# Mutations in a minibinder against a cytochrome P460 domain-containing protein

The target is a cytochrome P460 domain-containing protein from Pseudomonadota.

Target sequence: MGRLIIALAAFGLMGADAPAPIPDFPDGYRDWRHVSTGLIGPHAPAYAANGGFHHIYANPAALRGYKAGRFPDGAVLVYDLFEAVDRGGDVTAQGPRRHVDVMVKDSRRFARTGGWGYAEFAAGERAPRPGMAAACHACHERVQARDYVFSGLRD

Starting binder sequence: DDEIMRKMVDIFFALMELSLNGEYDEKYRKLKKELEELIKKSDNPFARAMRKGHPPPFAGYDFDQ

Predicted complex (target, then binder):
Amino acid sequence: MGRLIIALAAFGLMGADAPAPIPDFPDGYRDWRHVSTGLIGPHAPAYAANGGFHHIYANPAALRGYKAGRFPDGAVLVYDLFEAVDRGGDVTAQGPRRHVDVMVKDSRRFARTGGWGYAEFAAGERAPRPGMAAACHACHERVQARDYVFSGLRD
Amino acid sequence: DDEIMRKMVDIFFALMELSLNGEYDEKYRKLKKELEELIKKSDNPFARAMRKGHPPPFAGYDFDQ
């Protein structure tokens, strides 16, 4: 008697609770075009999250996006962050990886966050940190006019 | 809620701009303190990420463009 009612309720709850989409780990990203690098030092407000040496990589679709000022679906940007190690004598070296951040353009899949999916992967992990999308998007909204991308092509 | 989160993000970017100019005086310290208080008492995605030690990632912050 109660089994039919439970089955209907379970189906409805599963549909209502569908998880938010999260980009996959960007396998092979280090073979893509290296866009730029930078060093965020200890006095920067972003140091806790993004302190160290970062490298930005872009797949071919993202390269077209930089050139056009708007990124097509399938564009992927990667922010590969490493610790900065002070060796003394004004030499700063790249240390261990801290995390890998990913932006994936898919205007249907990520409609709730401006067509971009966001994920962060701890060093050595393929499972993303949960619940990052809204926080990431909140900051990237400040550059909506640049299609939510802070970076630009460098020689 | 949404208005408060935008304010917190605005303060954060103001701190970044002051930092880029090497300006760590009273204005910087007041804004930093204001942001810290908002993080403590607000319930939005930005505040929760900051409290949990997962500050939002800022891919390629570049003021040269």
């Amino acid at each position: 008697m109660g089994r039919l009612i439970i089955a209907l309720a379970a189906f409805g709850l599963m549909g209502a609770d569908a998880p938010a989409p999260i980009p996959d780990f960007p396998d092979g990203y280090r073979d893509w075009r290296h866009v730029s690098t930078g060093l965020i030092g200890p006095h920067a407000p972003a140091y806790a999250a993004n302190g160290g040496f970062h490298h930005i990589y872009a797949n071919p679709a993202a390269l077209r996006g930089y050139k056009a000022g708007r990124f097509p679906d399938g564009a992927v940007l990667v922010y590969d962050l490493f610790e900065a190690v002070d060796r003394g004598g004004d030499v700063t070296a790249q240390g261990p990886r801290r995390h890998v951040d990913v932006m994936v353009k898919d205007s249907r899949r990520f409609a709730r966050t401006g067509g971009w999916g966001y994920a962060e992967f701890a060093a050595g992990e393929r499972a993303p940190r949960p619940g990052m999308a809204a926080a990431c998007h909140a900051c990237h909204e400040r550059v909506q006019a640049r299609d939510y991308v802070f970076s630009g092509l460098r020689d | 809620d949404d208005e408060i989160m935008r304010k917190m993000v605005d303060i954060f970017f103001a701190l970044m701009e002051l930092s880029l100019n090497g300006e760590y005086d009273e204005k910087y310290r007041k804004l930093k303190k204001e942001l810290e208080e908002l993080i403590k008492k607000s319930d939005n995605p930005f505040a929760r990420a900051m409290r949990k030690g997962h500050p939002p990632p800022f891919a390629g912050y570049d003021f040269d463009q």

None of these binders has been made or assayed, so all structures and binding effects are predictions.

## Round 1: A59P

The binder's loop residue A59 lightly brushes target Y79, H140, F150 and S151. Its mutation to proline is predicted to be tolerated, with no clear gain, and is not kept. P59 only grazes target I56, Y79, F150 and S151, suggesting that neither compact side chain reaches far into this site.

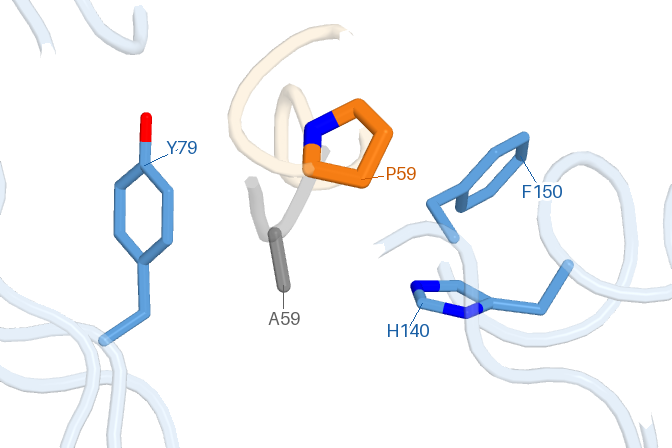
A59P near target Y79, H140 and F150, with the old side chain gray, the new one orange and target residues blue. Throughout, dashed lines are the polar contacts of just the one model drawn; the text counts only contacts that most of the models share.

## Round 2: E3P

E3, near the start of binder helix 1, makes no lasting target contact. Proline leaves predicted binding about the same, and E3 stays. P3 also lies away from the interface, and the first turn of a helix generally accommodates proline.

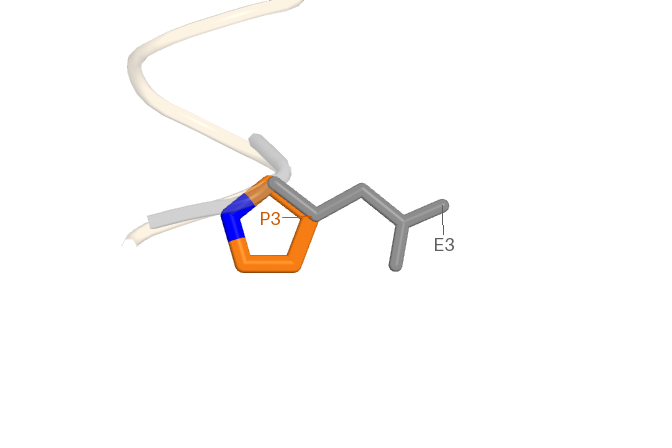
E3P, with no target residue close enough to draw.

## Round 3: V9S, H54V, P56W and G60W

In binder helix 1, V9 meets target A138 and C139. In the binder loop, H54 hydrogen-bonds to target R129 and touches M132, P56 rests on target A135, C136 and C139, and G60 grazes target H54, I56, Y79 and F150.

The combination underperforms in silico and is dropped. No reliable binding geometry emerges. Lost contacts or crowding by two tryptophans could be responsible, but the effects cannot be separated.

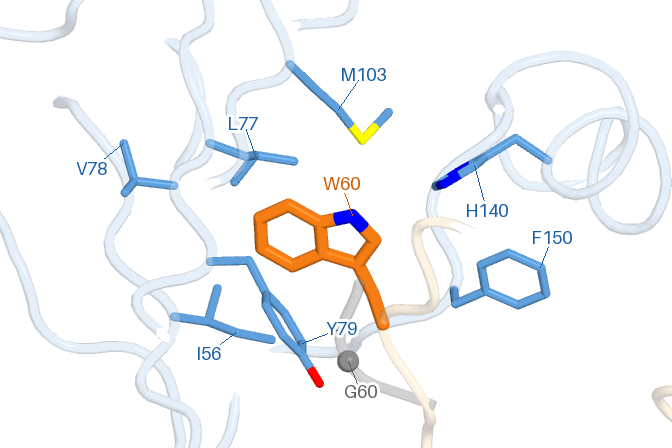
G60W with target I56, Y79, H140, F150 and nearby residues.

## Round 4: A59M

Methionine replaces binder A59, which only skims target Y79, H140, F150 and S151. The mutation is predicted to boost binding, giving the best design so far.

M59 nestles against target L77, V78, Y79, D101, V102, M103 and H140, and its backbone hydrogen-bonds to H140. The long, flexible side chain probably fills a largely nonpolar pocket beyond the reach of alanine or proline. Elsewhere, the backbone of binder F58 gains a hydrogen bond to target N50.

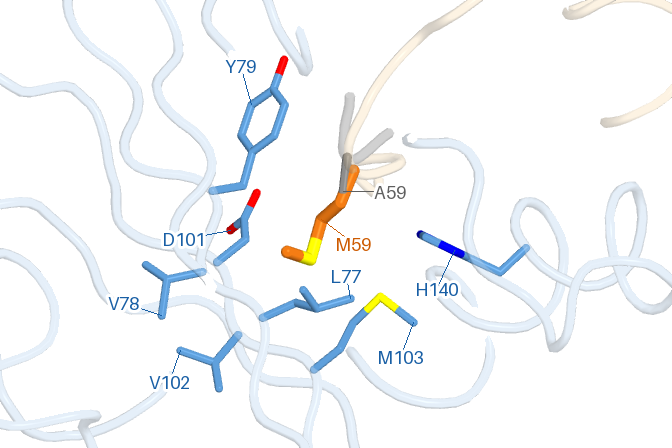
A59M with target L77, V78, Y79, D101, V102, M103 and H140.

## Round 5: D64Y

D64, in the binder's tail, forms a salt bridge with target R154 in the starting design but has no stable partner in the best design so far. Tyrosine is expected to leave affinity about level and is not adopted here. Y64 leans on target R154 and binder P56 regains contact with target C139, apparently to little benefit.

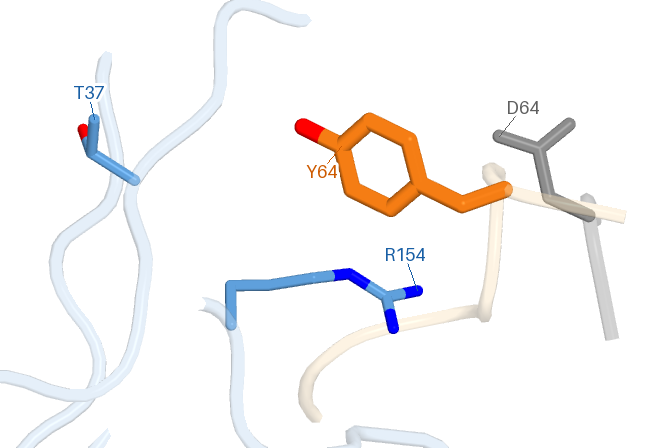
D64Y with target T37 and R154.

## Round 6: V9M, F12I, Y24R and Y28A

On binder helix 1, V9 contacts target A138, C139 and R142, while F12 covers target P45 and A46. Binder Y24, in a loop, brushes target H43, and binder Y28, in helix 2, meets target P45.

Together the mutations are predicted to diminish binding and are discarded. The variant cannot be placed with confidence. Removing three aromatic rings may weaken the interface or the fold, though no single change can be blamed.

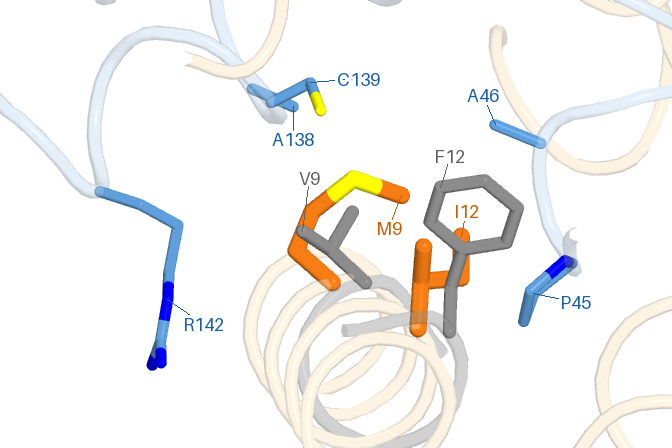
V9M and F12I with target P45, A46, A138, C139 and R142.

## Round 7: P57I

The binder's loop residue P57 lies against target D101 and C136. Isoleucine performs about equally in silico, so proline remains. I57 keeps both contacts and adds a backbone hydrogen bond to target H140. Losses elsewhere, including the bond from binder F58 to target N50, may cancel that gain.

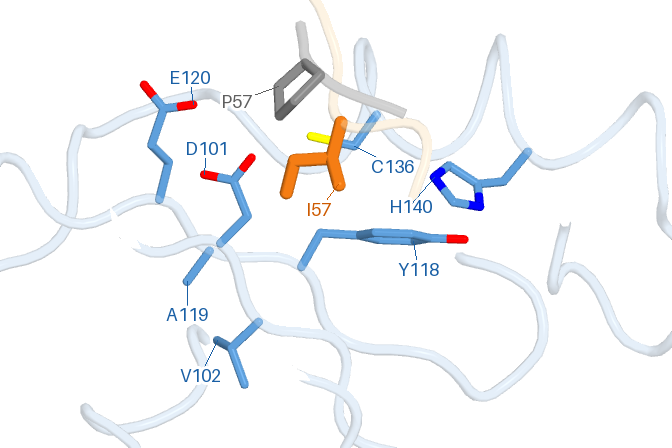
P57I with target D101, C136, H140 and nearby residues.

## Round 8: D10E

D10, on binder helix 1, forms a salt bridge with target R142. Glutamate is predicted to be tolerated but is not carried forward. E10 retains the charge yet only grazes R142, which suggests that this exact pairing contributes little.

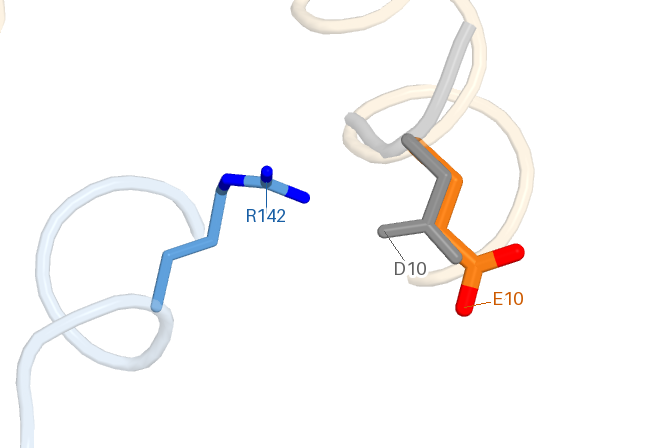
D10E with target R142.

## Round 9: P56R

In the best design so far, binder loop residue P56 rests on target A135. Arginine is expected to reduce affinity and is rejected. R56 finds no lasting partner, the binder shifts, and binder M16, H54 and P57 lose packing against target A46, R129 and D101, respectively. A long, charged side chain probably suits this nonpolar spot less well than a compact ring.

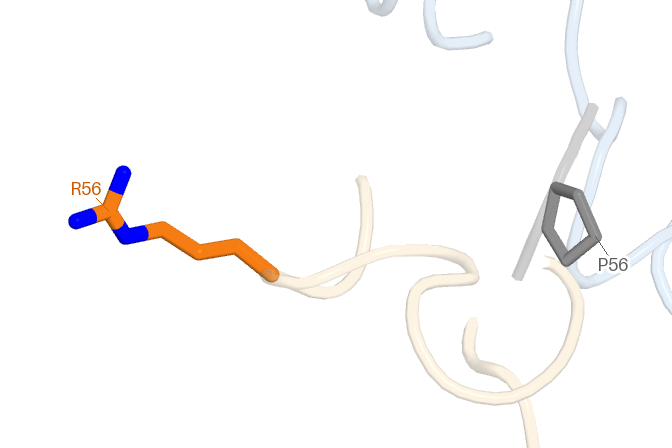
P56R with the old binder laid onto the new pose and no target residue close enough to draw.

## Round 10: M50V, F58P, F63D and D64Y

Binder loop residue F58 touches target A46, C139 and F150, and its backbone hydrogen-bonds to target N50. Binder M50, in helix 3, and the tail residues F63 and D64 have no persistent target contacts. The set is predicted to be advantageous, and all four mutations enter the best design so far.

D63 forms a salt bridge with target R154 and touches S151, while Y64 lies across target V143, R146 and F150. P58 retains only target F150, and V50 stays off the interface. Binder Y61 gains contacts with target I40 and A46, and binder D62 hydrogen-bonds to target H54. Because D64Y alone changes little, the benefit may come from a jointly rearranged tail.

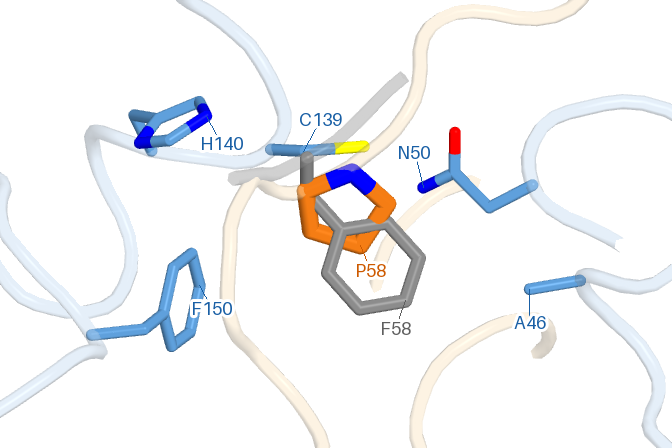
F58P with target A46, N50, C139, H140 and F150.

## Round 11: M5H, F12V, Y24M and D63P

On binder helix 1, M5 meets target A138, and F12 meets target P45, A46 and C139. In the binder loops, Y24 touches target H43, while D63 engages target S151 and R154.

These changes are predicted to be severely damaging, and none is kept. The bound arrangement is uncertain. Losing the salt bridge along with nonpolar bulk on helix 1 is a plausible cause.

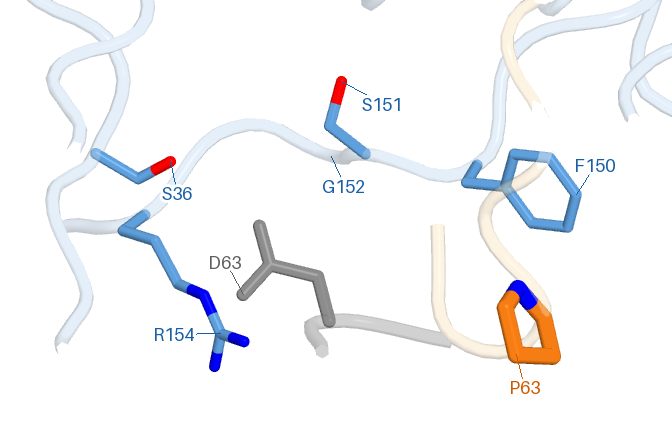
D63P laid onto the earlier design's pose, with target S36, F150, S151, G152 and R154.

## Round 12: K32E, P55F, P58F and M59A

K32, in binder helix 2, has no regular target partner. In the binder loop, P55 touches target A48 and A49, P58 meets target F150, and M59 fills the pocket around target Y79 and M103. The variant underperforms in silico and is set aside.

E32 remains off the interface, F55 contacts target A46 and A49, and F58 recovers target A46 and C139. A59 meets target I56 and Y79 and forms a backbone hydrogen bond with S151, but gives up most of the pocket. That loss may contribute, in line with round 4.

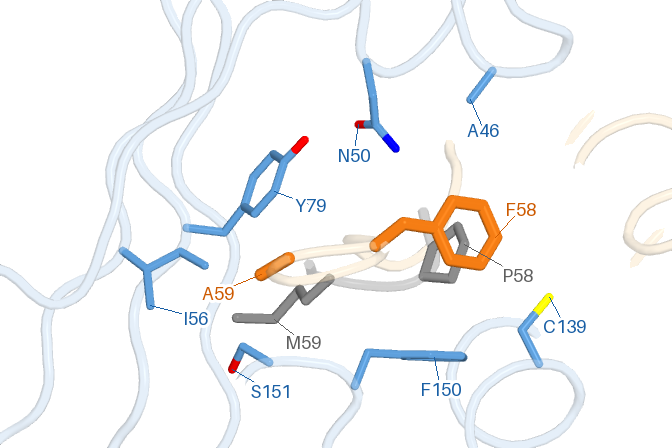
M59A and P58F with target A46, N50, I56, Y79, C139, F150 and S151.

## Round 13: S19E

S19, on binder helix 1, sits against target P45. Glutamate is expected to reduce affinity sharply, so serine stays. E19 contacts target A44 and P45, while binder Y28 loses its hold on target P45. The likely cost is pressing a carboxylate against a nonpolar surface with no compensating charge.

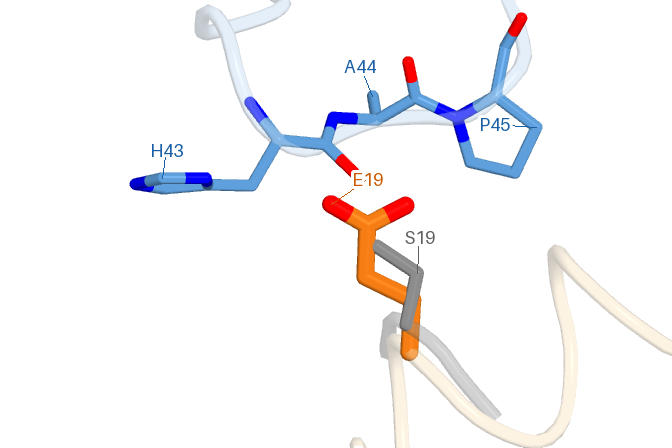
S19E with target H43, A44 and P45.

## Round 14: D10L, F12M, L15F and M59E

On binder helix 1, D10 pairs with target R142, F12 touches target P45, A46 and C139, and L15 meets target P45. Binder M59 occupies its pocket.

The mutations are predicted to diminish binding greatly and are abandoned. No dependable placement is found. Glutamate in a largely nonpolar pocket beside target D101 is probably unfavorable, although the helix changes may also matter.

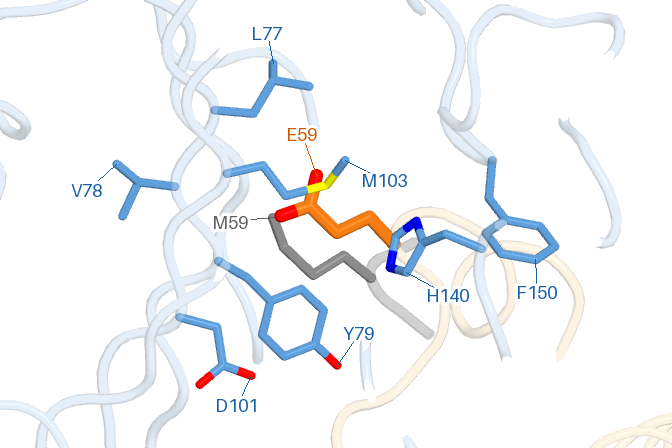
M59E with target L77, V78, Y79, D101, M103, H140 and F150.

## Round 15: L15T

L15, in binder helix 1, leans on target P45. Threonine is predicted to be damaging, and leucine is retained. T15 still touches the same proline, so the contacts do not explain the result. Threonine's smaller nonpolar surface or lower helix propensity may play a part.

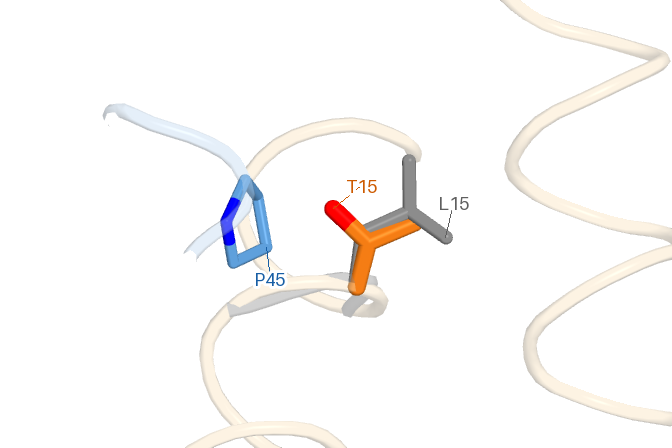
L15T with target P45.

## Round 16: A49I

A49, on binder helix 3, just reaches target A135. Isoleucine underperforms by a wide margin in silico and is not kept. I49 presses on target M132 and A135, but the binder moves, and its M59 loses contact with target D101 and the hydrogen bond to H140. The branched side chain seems to wedge the binder out of position.

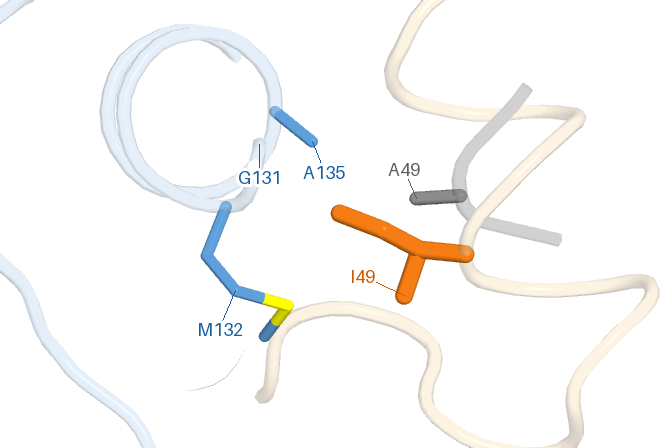
A49I with target G131, M132 and A135.

## Round 17: P45Q

The binder's own P45, in helix 3, rests on target A134 and A135. Glutamine is expected to reduce affinity, so proline stays. Q45 touches target G131 and A134 and hydrogen-bonds to the backbone of A134 and A135. However, binder M5 and H54 lose target A138 and M132, respectively. The new bonds may not repay the lost packing and rigidity.

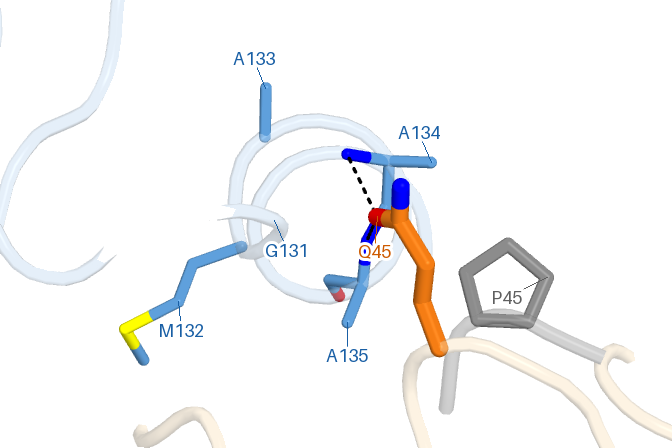
P45Q with target G131, M132, A133, A134 and A135.

## Round 18: Y61G

Binder loop residue Y61 lies against target I40 and A46. Glycine is predicted to diminish binding and is rejected. G61 merely skims target I56 and F150. Although binder P57 gains contacts, binder P45 and P56 lose target A135, and binder P58 loses target F150. Removing the ring probably both sacrifices contact area and loosens the loop.

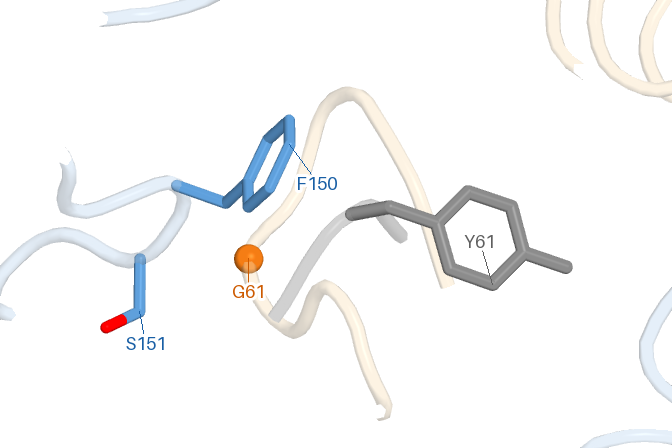
Y61G with the old binder laid onto the new pose, near target F150 and S151.

## Round 19: P55I

Binder loop residue P55 touches target A48 and A49. Isoleucine is expected to enhance affinity substantially and joins the best design so far.

I55 sits against target A46 and A49, and its backbone hydrogen-bonds to target N50. Binder P57 and M59 gain target Y79 and V102, respectively, although binder F12 and Y28 lose target P45. Isoleucine probably suits the nonpolar alanine patch, while release from proline's constraint may let the loop settle more closely.

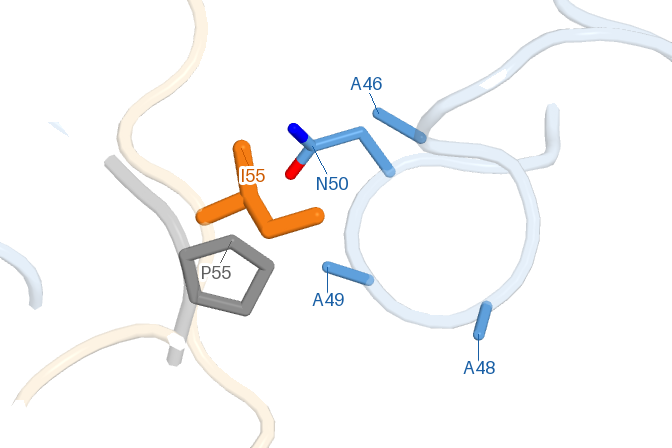
P55I with target A46, A48, A49 and N50.

## The design with M50V, P55I, F58P, A59M, F63D and D64Y

The overall best design combines the mutations of rounds 4, 10 and 19. It far outperforms the starting binder in silico, and its interface is predicted with confidence.

Final binder sequence: DDEIMRKMVDIFFALMELSLNGEYDEKYRKLKKELEELIKKSDNPFARAVRKGHIPPPMGYDDYQ

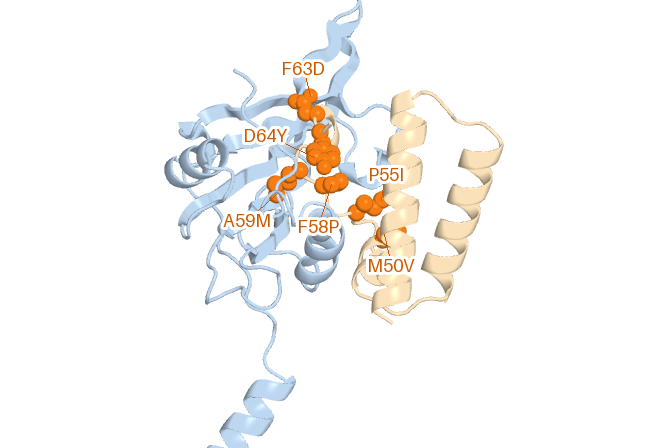
The final complex, with the target pale blue, the binder pale orange and side chains that differ from the start as orange spheres.

## What the predictions favor

The clearest predicted gains come from the binder's C-terminal loop. Position 59 favors a long, nonpolar methionine in the pocket lined by target L77, Y79, V102 and M103. Position 55 favors isoleucine against target A46 and A49. Compact P56 and aromatic Y61 are worth preserving. In the tail, an acidic residue at 63 faces target R154 and tyrosine at 64 covers target V143, R146 and F150, though their benefit appears only alongside M50V and F58P.

Binder helix 1 supplies a mostly nonpolar face. M5, V9 and F13 meet the target around A138, C139 and R142, while binder F12, L15, M16 and small, neutral S19 cover target P45 and A46. In binder helix 3, the predictions favor proline at 45 and alanine at 49.

They argue against glutamate at binder position 19, arginine at 56, added bulk at 49, and trimming the side chains at 15 or 61. Extra contacts alone are a poor guide, since several variants gain them while disturbing the fit elsewhere.